User: The target is a Roadblock/LAMTOR2 domain-containing protein from unclassified Candidatus Methanoperedenaceae, possibly one domain of it: MSTVTLKEKLENILNGLRASNRIEMAAIISRDGLIIATDSSQDHRKVKIRTFAALTATLNLSAETTIKRLSEKAPQSIIVETPERYLIIRRASSDTFVVTLTTAKEELNEVLQEVKEAAEEVKELI

The starting design is a 66-residue minibinder: NDVEAILWFFFDFDIGGDSGENDVEFLKAFIRLPKQQKKETDDEREIKSYEHLIEIFKELKKEIEN

The two are predicted to dock like this:
Amino acid sequence: MSTVTLKEKLENILNGLRASNRIEMAAIISRDGLIIATDSSQDHRKVKIRTFAALTATLNLSAETTIKRLSEKAPQSIIVETPERYLIIRRASSDTFVVTLTTAKEELNEVLQEVKEAAEEVKELI
Amino acid sequence: NDVEAILWFFFDFDIGGDSGENDVEFLKAFIRLPKQQKKETDDEREIKSYEHLIEIFKELKKEIEN
């Protein structure tokens, strides 16, 4: 008899993000660029996904470096808008963050709240 | 510029095209991001994280080249 592993619990949180919104990708990534979990549609072994993780961790750390010079607190969220998508990075802990890629422009505040809640669930598990 | 490079990479992969020939050039450019940011901090924890990210990018570049 098997139980739900930590990785499966994290994956379920990410799959929940994808189910109710126009989120095309969701992942939990370490500060140092390691993939902790991805939604089930992603193959975290692929170079594309590992590159995405390293790039978003670099962006997150760069924002942290910049914001700390202006204050003593790391940013809670980073939001990047392109013509077609939002990249949303939300801090879960000092060492992890949730990242999503979404097309839900007119529902952005709703997506941001759901990502925040997912990050809070991740924090409670790890 | 750094944000634009990240977003361009995502679109290329999300369209599902074959991106093998361009990935090496993107990785060469991407290694510069943490190298540049490392110079902007004297926080040892941040420096070590940037060094780890540089290492990850170097490993990914080697994997694609082989």

Where does it sit?

Model: Its three helices gather around the target helix spanning V47 to R69. Binder helix 1 also reaches the target's strands, and helix 3 meets the target loop from R31 to L34. All structures and binding effects here are computed; none is measured. Each design is compared with the incumbent, the best so far.

User: Binder L53, in helix 3, rests against target D32, A54, A57 and T58. What does L53->M do?

Model: Predicted affinity falls, and the binder has no reliable placement. Leucine's compact branch may suit the surface over these small alanines better than a longer, flexible methionine.

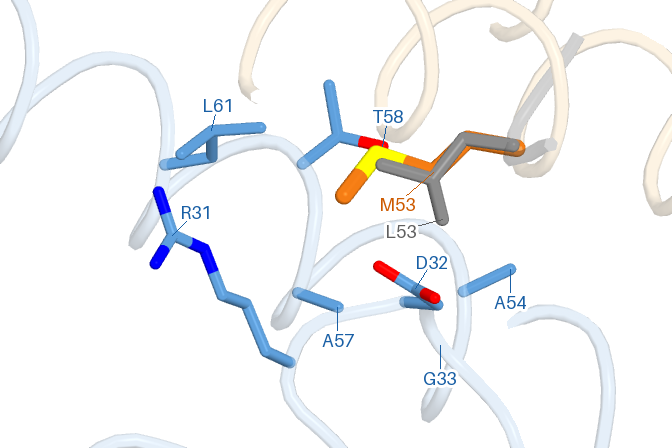
L53->M near target D32, A54, A57 and T58, with the old side chain gray, the new one orange and target residues blue. Throughout, dashed lines are the polar contacts of just the one model drawn; the text counts only contacts that most of the models share.

User: Binder I56 lies against target G33. How about I56->V?

Model: Predicted affinity is about level, so the incumbent stays. Valine only grazes target A54, suggesting that isoleucine's contact with the loop contributes little.

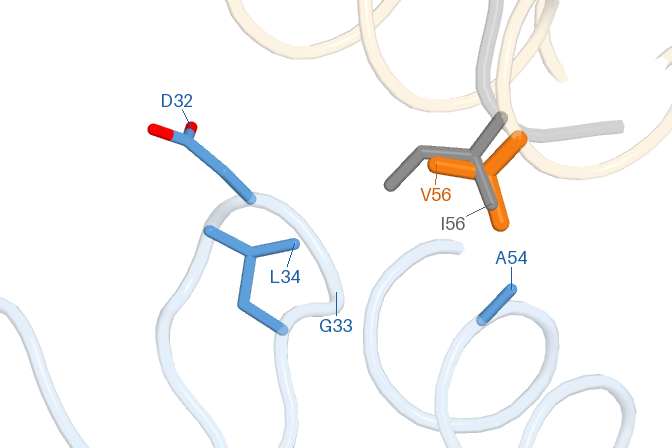
I56->V beside target G33, L34 and A54.

User: What about L7->Y + E40->A + T41->D? Binder L7 touches target V80 and T82, E40 forms a salt bridge with target R69, and T41 skims target T65.

Model: The modelled interaction gets much weaker, with no dependable pose. Crowding by tyrosine or loss of the salt bridge could contribute, but the effects cannot be separated.

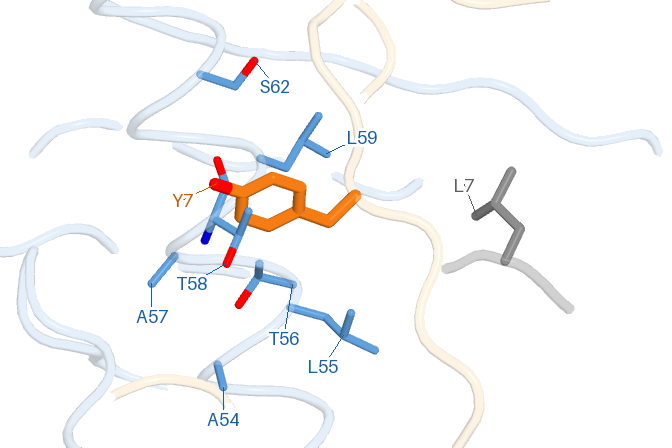
L7->Y, with the variant laid onto the earlier design's pose, near target L55, T58 and L59.

User: And F13->M + Y50->F + L60->D? Binder F13 brushes target K48. Y50 leans on target L61 and hydrogen-bonds to T65 and the backbone of L61 and S62, while L60 covers target V47, R50 and T51.

Model: This is expected to hurt badly, and the pose becomes uncertain. Phenylalanine lacks the hydrogen-bonding hydroxyl, and aspartate puts charge where leucine made nonpolar contacts. Either is a plausible cause.

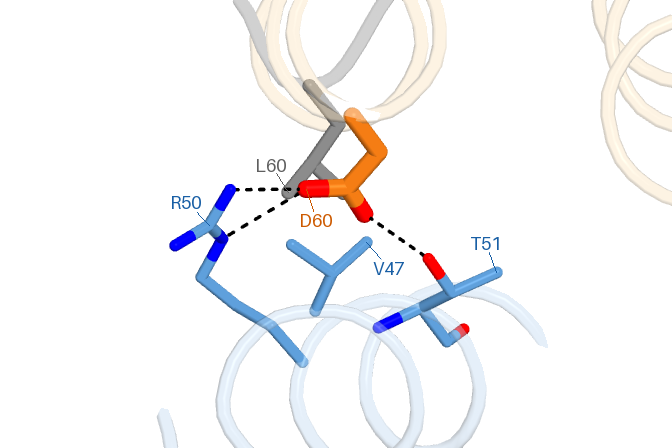
L60->D facing target V47, R50 and T51.

User: Binder F11 sits against target strand residues T82 and R85. What happens with F11->L?

Model: Predicted affinity hardly moves, and the mutation is not kept. Leucine makes only glancing contact with target T82 and P83, so the ring seems dispensable here.

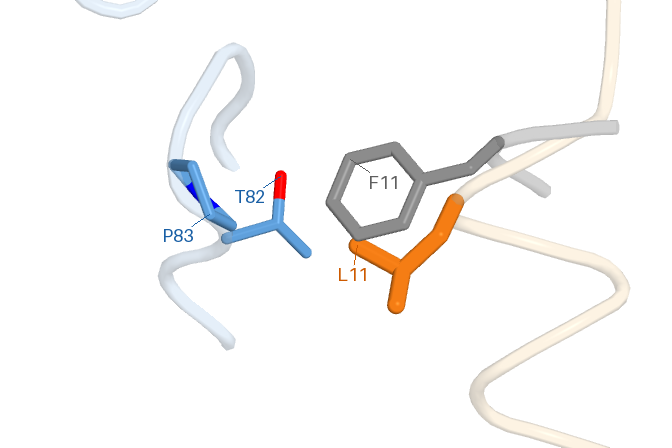
F11->L, with the old binder laid onto the new pose, near target T82 and P83.

User: How does F13->L + P34->L + L53->I fare? Binder F13 grazes target K48, P34 meets target T58, and L53 covers target D32, A54, A57 and T58.

Model: The modelled interaction weakens, leaving no trustworthy pose. Isoleucine branches closer to the backbone, which could spoil the fit at 53, though the other mutations may matter too.

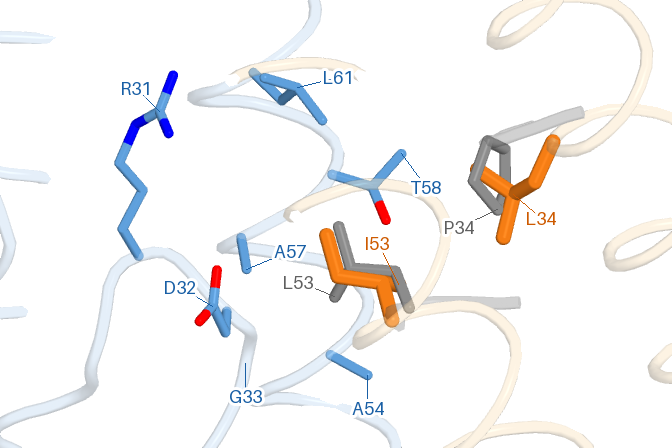
L53->I + P34->L around target D32, A54, A57 and T58.

User: What about Y50->H alone? The binder's tyrosine hydrogen-bonds to target L61, S62 and T65.

Model: It is expected to hurt. Histidine still touches target L61 but makes none of those bonds, probably because it lacks tyrosine's reach. New contacts from binder F11 and F13 apparently do not compensate.

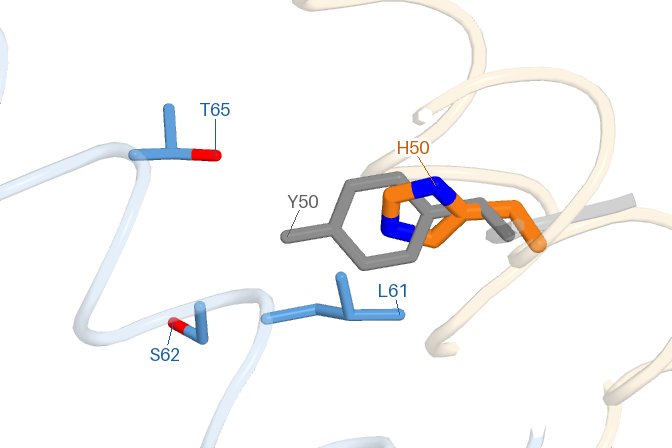
Y50->H beside target L61, S62 and T65.

User: Take F30->M + E46->T + I56->N. Binder F30 touches target T51 and L55, and I56 touches target G33. E46 contacts target T65 and pairs with K68, but sits near the like-charged E64.

Model: The modelled interaction is essentially unchanged, so the incumbent stands. Methionine retains target L55, threonine touches L61 and hydrogen-bonds to R31, and asparagine bonds to the G33 backbone. These positions look adaptable, although gains and losses could cancel.

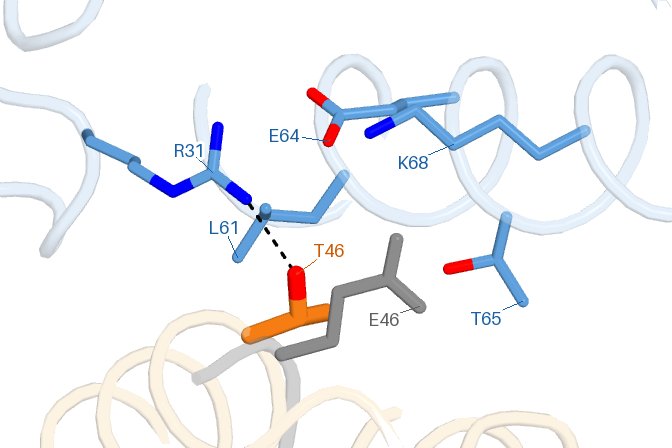
E46->T among target R31, L61, E64, T65 and K68.

User: And F13->R + F30->V + L60->Y? Binder F13 brushes target K48, F30 meets target T51 and L55, and L60 lies over target V47, R50 and T51.

Model: Predicted affinity falls, and the placement is unresolved. Arginine might repel target K48, valine might fall short, or tyrosine might crowd the helix; none is isolated.

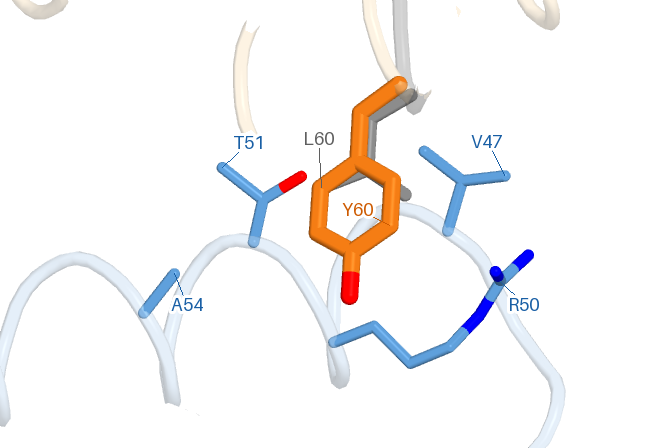
L60->Y facing target V47, R50, T51 and A54.

User: Binder F10 reaches into the hydrophobic group of target F52, L87 and L101. What does F10->L do?

Model: Predicted affinity rises, making this the new incumbent. Leucine settles against target F52, L55 and T56, while binder F11 gains target V80, L87 and a backbone hydrogen bond to R85. The smaller side chain probably lets its neighbor sit more snugly on the strands.

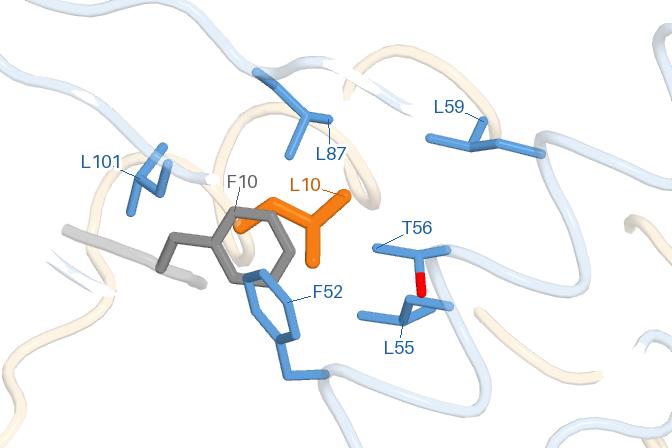
F10->L among target F52, L55, T56, L87 and L101.

User: From there, what about F30->M + Q37->Y + H52->Y? Binder F30 contacts target T51 and L55, Q37 hydrogen-bonds to target S62, and H52 touches target L34 and bonds to the D32 backbone.

Model: The modelled interaction becomes far weaker. Methionine keeps target L55, Y37 touches target T58 and S62, and Y52 touches D32, but both hydrogen bonds vanish. Since F30->M also appears in a neutral design, the tyrosines are the likelier culprits.

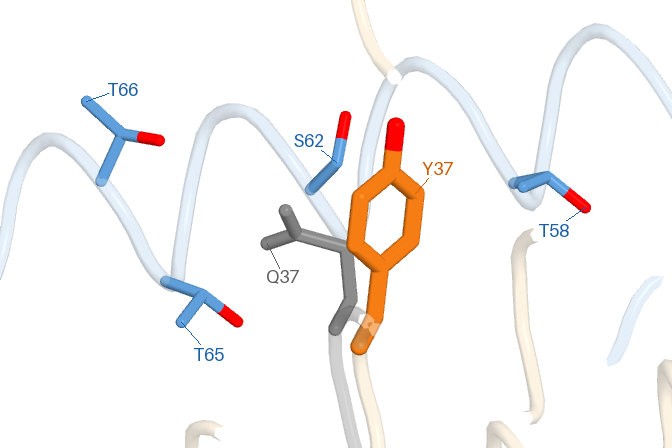
Q37->Y near target T58, S62 and T65.

User: What does E46->N do? The binder's glutamate bonds to target T65 and K68, close to E64.

Model: It is expected to make little difference and is not carried forward. Like threonine, asparagine turns to target R31 and L61. The new contacts and relief from E64's repulsion may offset the lost bonds.

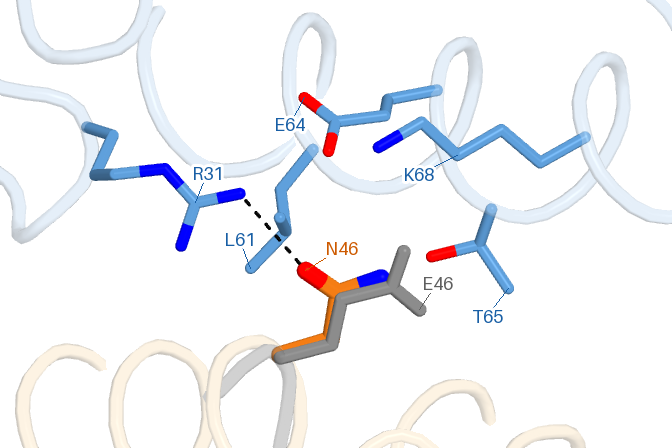
E46->N among target R31, L61, E64, T65 and K68.

User: Consider F11->I + F30->I + F57->L. Binder F11 now spans target V80, T82, R85, L87 and L101. F30 meets target T51 and L55, and F57 meets target A54 and L55.

Model: The modelled interaction gets stronger, and this becomes the incumbent. I11 retains target T82, R85, L87 and the backbone bond; I30 keeps L55; L57 keeps both partners. Binder L7, L10 and F13 gain target L59, L87 and M25, respectively. Smaller aliphatic groups may nest better, but the credit belongs to the set.

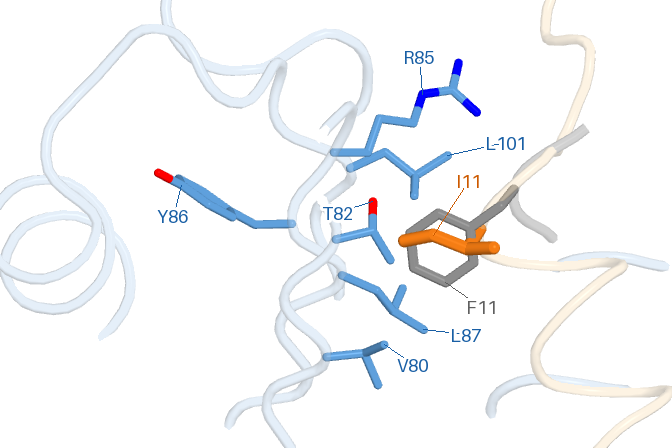
F11->I beside target T82, R85 and L87.

User: In this incumbent, binder D23 forms a salt bridge with target K48. How about D23->N?

Model: Predicted affinity falls steeply. Asparagine holds no lasting target contact, and binder F13, Y50 and I56 each lose one. With the shape so similar, the missing charge is the likely cause.

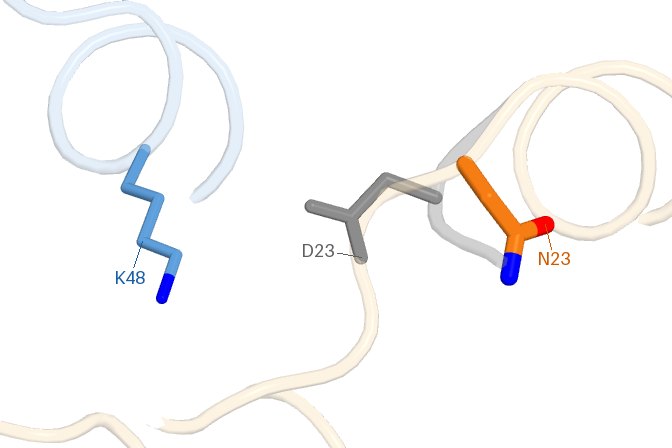
D23->N near target K48.

User: And I6->V + L27->M + I56->Q? Binder I6 touches target L55, L27 skims target T51, and I56 rests on target G33 and L34.

Model: Together they are expected to hurt considerably. V6 contacts target L55 and L59, M27 meets T51, and Q56 keeps G33. Those contacts do not explain the drop, though binder I11 loses its packing with target R85 and L87, and F13 loses M25, which may matter.

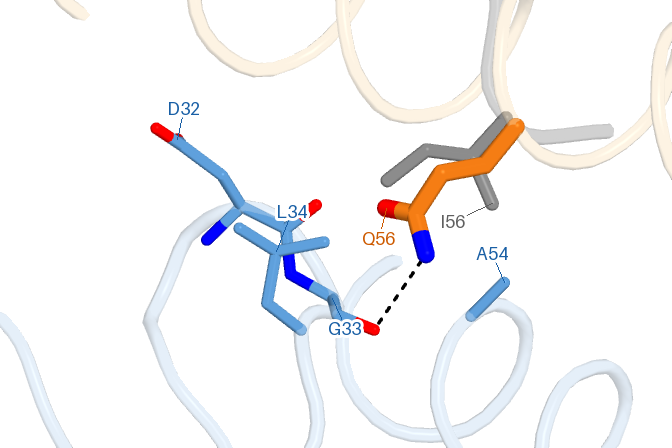
I56->Q beside target G33, L34 and A54.

User: Binder D14, in a loop, only grazes target K48. What comes of D14->L?

Model: The modelled interaction weakens sharply. Leucine reaches target L101, but binder I6, L7 and L10 lose target L55, L59 and L87, respectively. Drawing the loop toward this hydrophobic patch may unseat helix 1.

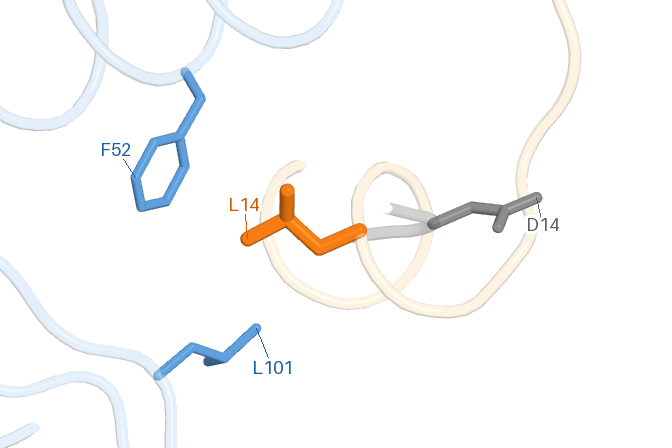
D14->L near target F52 and L101.

User: What about I15->G + D18->L + Y50->H? Binder I15 touches target E24 and M25, D18 has a backbone hydrogen bond with target K48, and Y50 bonds to target L61, S62 and T65.

Model: There is a large fall in predicted affinity. Glycine makes no persistent contact, and L18 trades the bond for target V47 and T51. H50 touches target L61 and bonds to T65, but misses both backbone bonds. Y50->H is unfavorable alone, and a loosened loop may add to the cost.

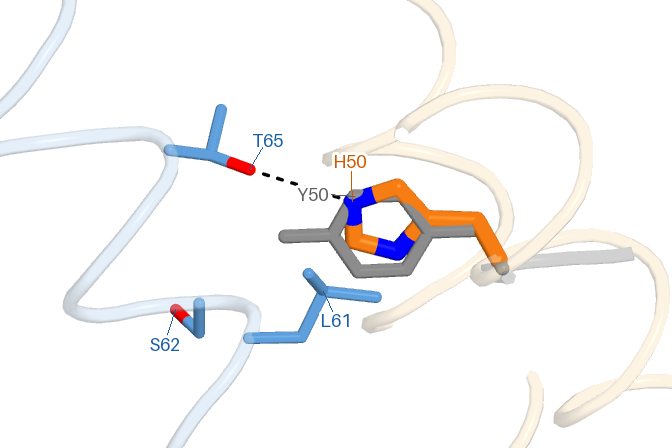
Y50->H alongside target L61, S62 and T65.

User: Which design is best overall?

Model: The one carrying F10->L + F11->I + F30->I + F57->L. Its predicted affinity is far above the start's, and its interface is modelled with confidence.

Its sequence is: NDVEAILWFLIDFDIGGDSGENDVEFLKAIIRLPKQQKKETDDEREIKSYEHLIEILKELKKEIEN

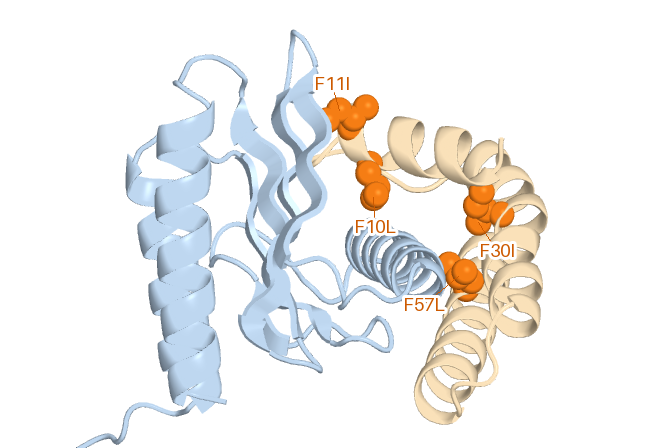
The final complex, with the target pale blue, the binder pale orange and side chains that differ from the start as orange spheres.

User: What does this target want from a binder?

Model: The predictions favor medium-sized aliphatic side chains over its hydrophobic surface. Binder L10 fits target F52, L55 and L87, and leucine's advantage there is isolated. I11 on the strands, with I30 and L57 on target L55, is supported as a group. Leucine is preferred at binder 53, over target A54 and A57, and is the cautious choice at 60.

Around that core, the predictions favor a negative charge at binder 23 for target K48, tyrosine at 50 to reach the L61 and S62 backbone, and aspartate over leucine at 14. Keeping binder I15, Q37 and H52 looks prudent, though they change only in combinations. Binder positions 46 and 56 tolerate some variation.

The changes to avoid are those that neutralize D23, shorten Y50, put methionine at 53 or trade hydrogen bonds for bulk. A new hydrophobic contact is not expected to help if it dislodges helix 1.